Editing a nanobody against a DUF1801 domain protein, one variant at a time

The target is a DUF1801 domain-containing protein from an unclassified Virgibacillus.

Target sequence: MYGQKTQETDNSVIEFIENGESIERREEAYMLIDVFSEVTGYDPKMWRTGIIGFGKYNYYFPSGHEGEAPLVGFSPRKAKIGLYIEVEDIQCGELLKQLGPYTVGKYCMYINKVEDIHLDTLKAVVKRSVANLQEKHPHGD

Starting nanobody, the first lead: QVQLQESGGGLVQPGGSLRLSCAASGTISNSNSMGWYRQAPGKERELVASIFSKDLSLYAESVEGRFTISRDNVKNTLYLQMNSLKPEDTAMYYCRDYYSGSWGQGTQVTVSS

Predicted complex (target, then binder):
């Protein structure tokens, strides 16, 4: 899912959002911070890939090198918002049908606007995804 | 929609303190994502602090350690405690509700010796 450049940073989340796109996109970013922080209990952190991430876990590349990734995150891009939610192995197909319009990209799901999706459904999907990842990667994040 | 009304601004000497309030009314969602912004004459409006549903607060670097954002969910009121005020904190202060996109009309803070 994530590339080898994925890395948590101490860069300011607020400065990233406020230097970014439109006022609408900034509002959407703060709404997503609200949702993700509430469900996960983690504070938002900037990642090198332009992802605002919550929590962290380690994984191994096929080469054997260790990588790290956020448990969940989002990227408020100009045209679309990337939602970085691991949905493999959690059987959330029925929930995803209730989320609202989204598309699947190479590394994440995309939505056009936060107002187009059901936030309670998003919370449920995120909760399942994070619980599954934490079960696979206990302690250390 | 949500209606926002700021209060608590005024004239204060450097090193002084003020507490701003933002009362929210109207069609209030269960969202608790709000923030304080400020605008000095001739400058763009800038974020001061944001608060979220958990006890998560984010601050602009220029005010961190001096300002504290807080909320009373029973009264639907957002607060900004401003300590160790400096002349550069002089601005019109606005509150914002991120879910509705609403702004208040603002309250003036003037820090002058």
């Amino acid at each position: 899912m994530y590339g080898q450049k994925t890395q948590e940073t101490d860069n300011s989340v607020i400065e990233f959002i406020e230097n970014g796109e439109s006022i609408e996109r900034r509002e959407e970013a703060y709404m997503l911070i609200d949702v993700f922080s509430e469900v996960t209990g983690y504070d938002p952190k900037m990642w090198r890939t332009g992802i605002i991430g919550f929590g962290k876990y380690n994984y191994y590349f096929p080469s054997g090198h260790e990588g790290e990734a956020p448990l969940v995150g989002f990227s408020p891009r100009k045209a679309k918002i990337g939602l970085y939610i691991e949905v493999e192995d959690i059987q959330c197909g029925e929930l995803l049908k209730q989320l609202g319009p989204y598309t699947v990209g190479k590394y994440c799901m995309y939505i056009n606007k936060v107002e187009d999706i059901h936030l309670d459904t998003l919370k449920a999907v995120v909760k399942r995804s994070v619980a599954n990842l934490q079960e696979k990667h206990p302690h250390g994040d | 929609q949500v209606q926002l009304q700021e209060s608590g601004g005024g004239l204060v000497q450097p090193g002084g303190s003020l507490r701003l309030s933002c009362a929210a009314s109207g069609t209030i969602s269960n969202s608790n994502s709000m923030g304080w912004y400020r605008q000095a004459p001739g400058k763009e409006r800038e974020l001061v602090a944001s608060i979220f549903s958990k006890d998560l607060s984010l601050y602009a670097e220029s005010v961190e350690g001096r300002f504290t954002i807080s909320r009373d969910n029973v009264k639907n009121t957002l607060y900004l405690q401003m300590n160790s005020l400096k002349p550069e904190d002089t601005a019109m202060y606005y509150c914002r509700d991120y879910y509705s996109g609403s702004w208040g009309q603002g309250t003036q803070v003037t820090v002058s010796s």

Everything said here about structure and binding was computed, not measured in an experiment.

The first variant was Y99G, in CDR3. With it, predicted binding came out weaker than for the current lead, the starting design. The tyrosine had lain against M31 and L119 of the target and hydrogen-bonded to D34. Glycine kept only a faint contact with M31. The likely reason is that glycine has no side chain with which to replace the ring or its hydroxyl. The starting design stayed in the lead.

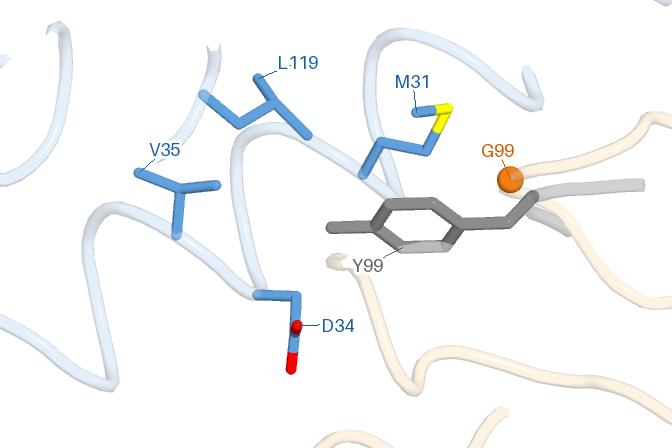
Close-up of Y99G, with the old side chain in gray, the new one in orange and target residues M31, D34, V35 and L119 in blue. Only one of the repeated predictions is pictured each time, with dashes for its possible hydrogen bonds; the description keeps to bonds found in a majority of the models.

The same position was then changed to valine, Y99V. With this substitution, the predicted affinity of the binder for the target fell by a large margin. Valine held no lasting contact with the target, so the touch on M31 and L119 and the hydrogen bond to D34 all went. Valine is greasy but small and cannot hydrogen-bond through its side chain, which probably explains the loss. Why it fared worse than glycine is not clear from the contacts. The lead did not change.

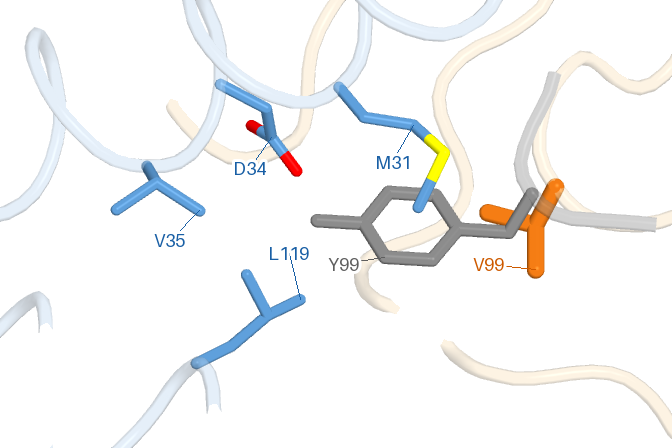
Close-up of Y99V, with target residues M31, D34, V35 and L119.

Next came Y98D, one position earlier in CDR3. The variant was predicted to bind the target far less avidly than the current lead. Y98 had rested against Y30, on a helix of the target. The model could not place the aspartate reliably, so its new contacts are unknown. A small, charged side chain is presumably a poor partner for the ring of Y30. Y98 was kept.

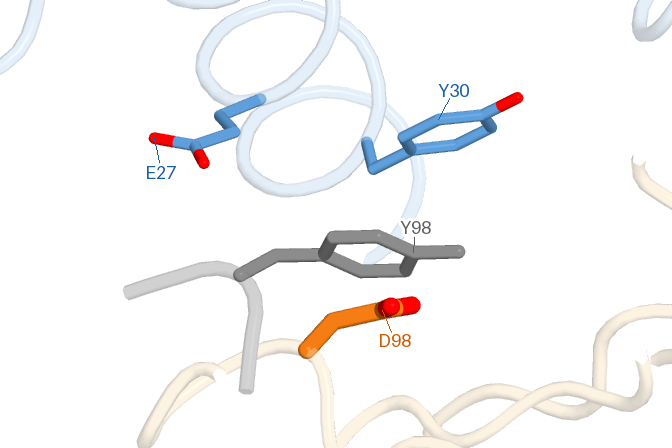
Close-up of Y98D, with target residues E27 and Y30.

Now for Y98F, which removes only the hydroxyl from that tyrosine: predicted binding to the target stayed about where it was. The phenylalanine lay against Y30 just as the tyrosine had. This suggests that the ring matters here and the hydroxyl matters little. With no gain to show, the substitution was not carried forward.

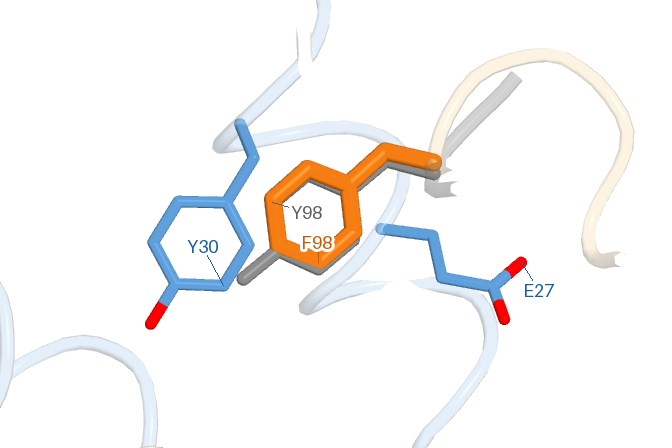
Close-up of Y98F, with target residues E27 and Y30.

With Y98S, the binder was predicted to rank far below the current lead. Serine keeps a hydroxyl but gives up the ring, and the model again had no reliable placement for it. Taken with the phenylalanine result, this points to the aromatic ring as the useful part of the side chain at 98. The tyrosine stayed.

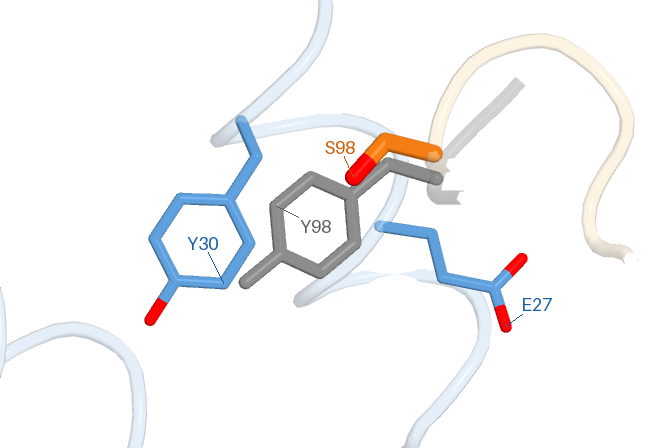
Close-up of Y98S, with target residues E27 and Y30.

The next variant, G101K, sits near the end of CDR3, where the glycine had no lasting contact with the target. With the lysine, predicted binding came out stronger than for the current lead. K101 made light contact with the target's E27 and E115. R96 touched E27 less closely but kept its salt bridge to it. A positive charge near two acidic residues is a plausible source of the gain, though the contacts themselves are slight. G101K was carried forward.

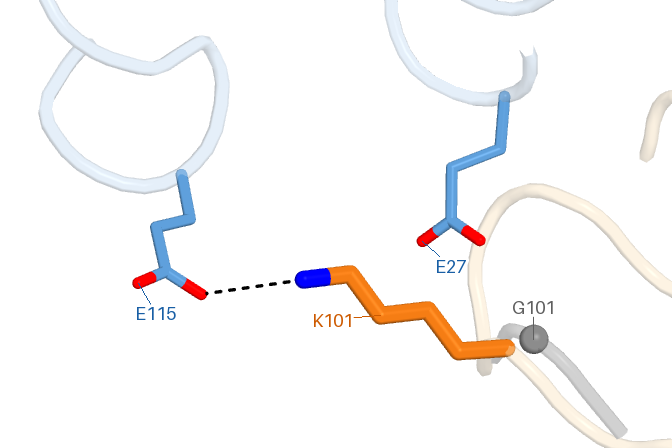
Close-up of G101K, with target residues E27 and E115.

Four substitutions then came together: Y59R, Y98W, Y99A and K101H. With this set, the predicted affinity fell by a large margin. W98 still reached E27 and Y30, and R59 touched I14 as lightly as Y59 had. A99, however, lost every lasting contact, H101 no longer reached E115, and S33 in CDR1 came away from D34. The loss of the ring at 99 probably contributed, as glycine and valine had also done badly there, but the set does not separate the four effects. None was kept.

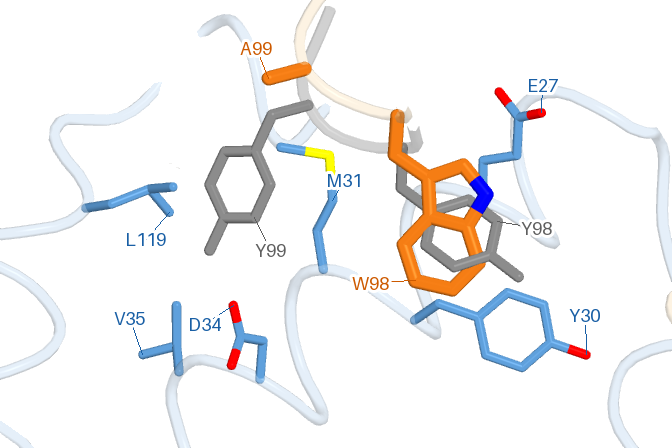
Close-up of Y98W and Y99A, with target residues E27, Y30, M31, D34, V35 and L119.

Y99W swapped one aromatic side chain for a larger one. The variant was predicted to bind the target about as well as the current lead. The tryptophan kept the hydrogen bond to D34 and the contacts with M31 and L119, and it added V35 and V114. Its larger nonpolar surface seems to suit this patch, yet the extra contacts brought no predicted gain. The lead kept Y99.

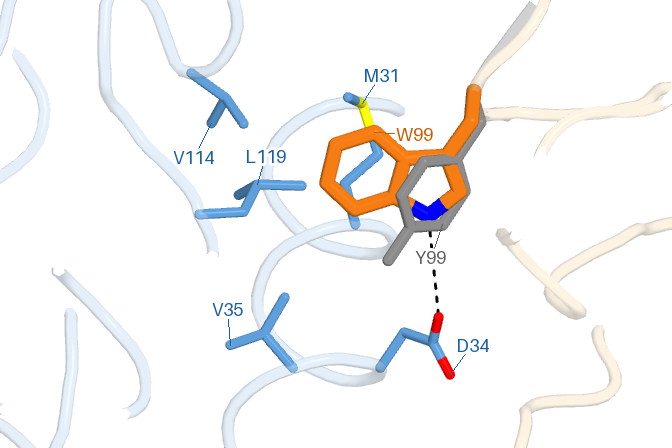
Close-up of Y99W, with target residues M31, D34, V35, V114 and L119.

Now for L58V, in CDR2: predicted binding to the target got much worse. L58 had rested against I14 and P44, and the valine held neither. L47, a framework residue, also came away from I14. Both side chains are nonpolar, so the likelier cause is valine's smaller size. L58 was kept.

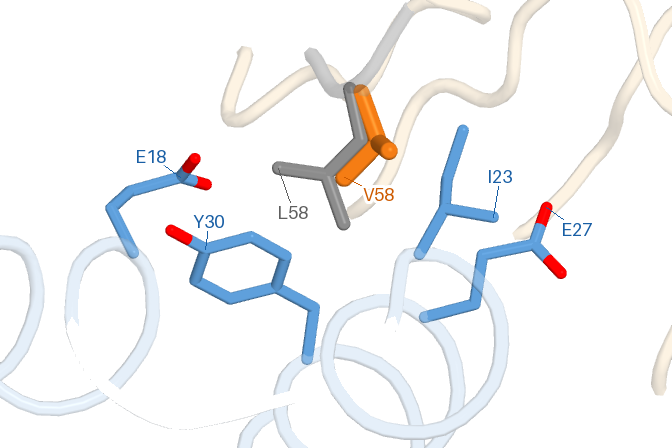
Close-up of L58V, with the old binder laid onto the new pose and target residues E18, I23, E27 and Y30.

With S33A, in CDR1, the binder was predicted to rank above the current lead. Both the serine and the alanine lay against D34, so the contacts do not explain the gain. They do show that the serine's hydroxyl had no hydrogen bond to the target to lose. S33A was carried forward alongside G101K.

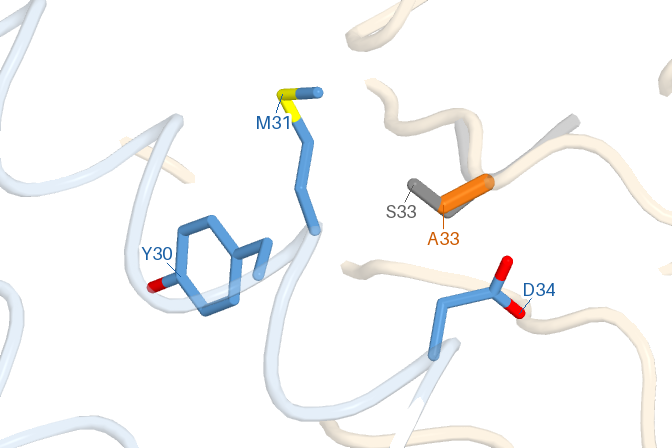
Close-up of S33A, with target residues Y30, M31 and D34.

The next variant combined L56M, R96Y, Y98F and Y99I. With it, predicted binding came out far weaker than for the current lead. M56 kept P44 but lost D43, and Y96 exchanged the salt bridge with E27 for a hydrogen bond. I99 had no lasting contact, and K54 lost its salt bridge with D43. Y98F had been neutral alone, so it is a less likely culprit. Isoleucine, like valine, lacks a ring at 99, which may account for part of the drop. All four were dropped.

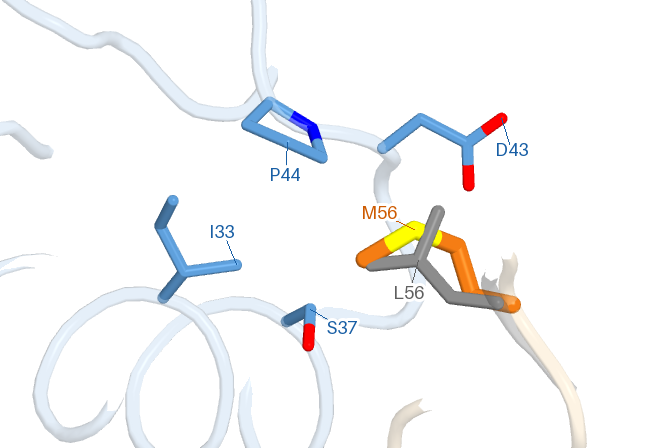
Close-up of L56M, with target residues I33, S37, D43 and P44.

Another set of four followed: L56I, S57T, Y59D and Y99W. With these, the predicted affinity of the binder for the target rose. I56 touched S37, G41, D43 and P44, where L56 had touched only the last two. W99 again reached V35 and V114 and kept its hydrogen bond to D34. K54 lost its salt bridge with D43 but gained a side-chain hydrogen bond to the backbone of E38, and L58 now also met V13 and P44. T57 had no lasting contact, and D59 only brushed I14. Y99W had been neutral by itself in the earlier lead, so the gain cannot be pinned on any one substitution. All four were carried forward.

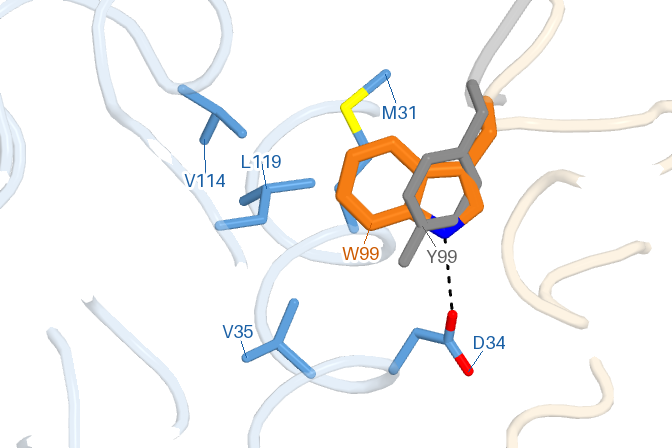
Close-up of Y99W, with target residues M31, D34, V35, V114 and L119.

R96K, in CDR3, tested one positive side chain against another. The variant was predicted to bind the target about as well as the current lead. K96 kept the salt bridge with E27, and K101 moved closer to that residue while Y98 moved off it. It seems that a positive charge is what counts at 96, whichever residue supplies it. R96 was retained.

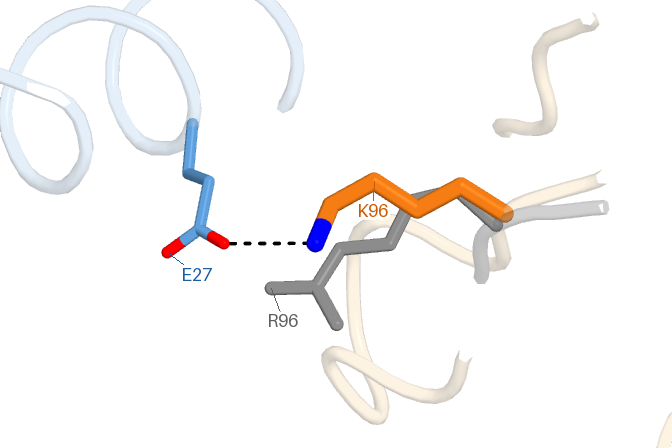
Close-up of R96K, with target residue E27.

Now for S31T, K54S, Y98K and W99I together: predicted binding to the target got worse. The binder also settled in a different pose, so contacts are hard to compare one by one. K98 formed a salt bridge with E27 but left Y30, S54 lost the hydrogen bond to E38, and I99 made only faint contacts. The new charge pair may not make up for two lost aromatic rings, though the set cannot prove it. The lead was unchanged.

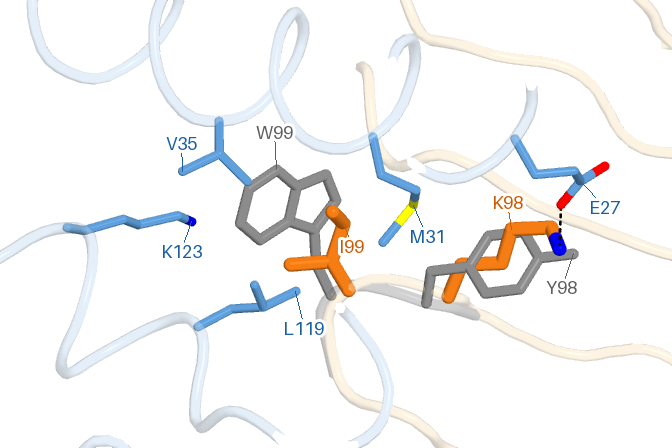
Close-up of W99I and Y98K, with the old binder laid onto the new pose and target residues E27, M31, V35, L119 and K123.

Four CDR2 substitutions came next: S53N, K54T, I56H and L58G. With them, the binder was predicted to rank far below the current lead. None of the four new side chains could be placed reliably, so their contacts cannot be read. L58G removes a nonpolar side chain where even valine had failed, which probably hurt, but the other three may have hurt as well. None was kept.

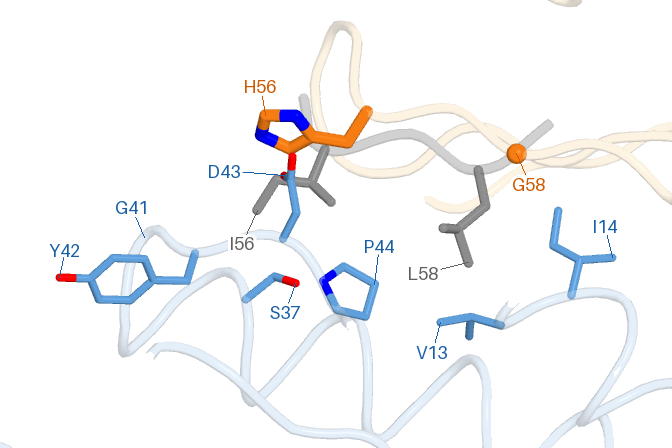
Close-up of I56H and L58G, with target residues V13, I14, S37, G41, Y42, D43 and P44.

S31D, N32R, A33L and K101R were then tried together. With this set, predicted binding came out far weaker than for the current lead. R101 gained a salt bridge with E115, and L33 touched Y30 and M31 as well as D34. Against that, N32 had hydrogen-bonded to D34 through its backbone, and R32 did not. D31 also placed a negative charge in a loop that faces the acidic D34, which may have added repulsion. The four effects cannot be separated, and all were dropped.

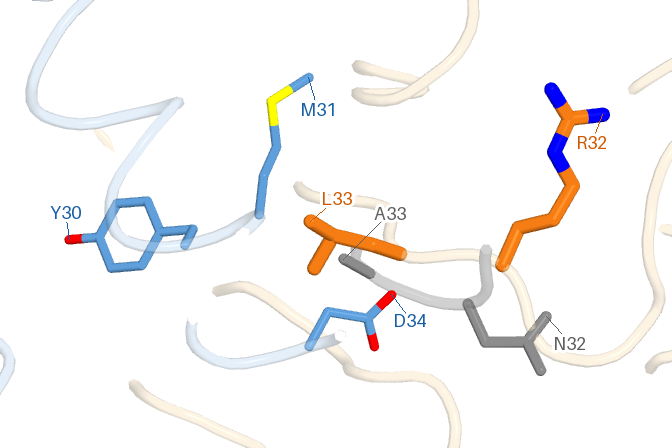
Close-up of A33L and N32R, with target residues Y30, M31 and D34.

The next variant was F52N, in CDR2. With this substitution, the predicted affinity fell by a large margin. F52 had rested against Y30, I33 and D34, and the asparagine kept only D34. Nearby, K54 lost its hydrogen bond to the backbone of E38. A small polar side chain is probably a poor replacement for a ring beside Y30 and I33. F52 stayed.

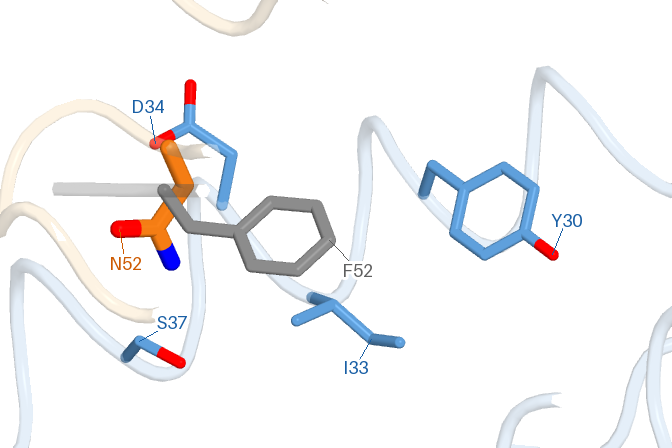
Close-up of F52N, with target residues Y30, I33, D34 and S37.

That was the last trial. The overall best is the lead carrying S33A, L56I, S57T, Y59D, Y99W and G101K, and it is predicted to bind far better than the starting nanobody.

Final nanobody: QVQLQESGGGLVQPGGSLRLSCAASGTISNSNAMGWYRQAPGKERELVASIFSKDITLDAESVEGRFTISRDNVKNTLYLQMNSLKPEDTAMYYCRDYWSKSWGQGTQVTVSS

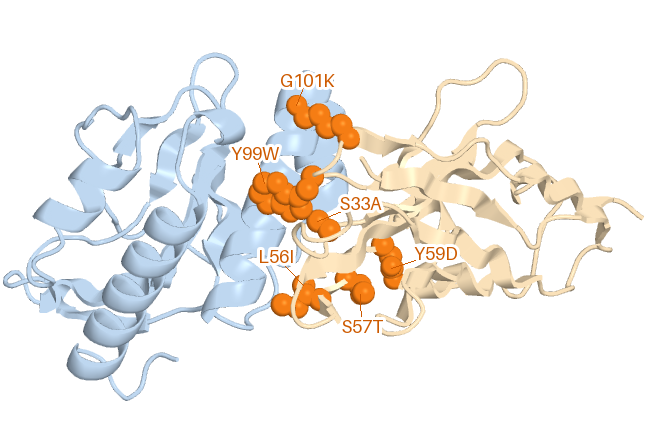
The whole final complex, with the target in pale blue, the binder in pale orange and the side chains that differ from the start as orange spheres.

Taken together, the predictions favor a binder that sets aromatic and nonpolar side chains against the target's helices and positive charge near its acidic residues. Position 99 wants a large aromatic, tyrosine or tryptophan, to cover M31 and L119 and hydrogen-bond to D34. Position 98 wants a ring beside Y30, and tyrosine and phenylalanine serve equally well. Position 52 wants its phenylalanine, and 58 wants leucine, with even valine too small. At 96, arginine and lysine both pair with E27. Lysine is favored over glycine at 101, and alanine over serine at 33, though the contacts leave that second gain unexplained. Isoleucine at 56 looks suitable, but it was only tested in company.

What to avoid is clearest where a substitution was tried alone: glycine or valine at 99, aspartate or serine at 98, valine at 58 and asparagine at 52. More tentatively, because the evidence comes from mixed sets, the predictions also speak against a negative charge at 31 and against disturbing N32, whose backbone hydrogen-bonds to D34.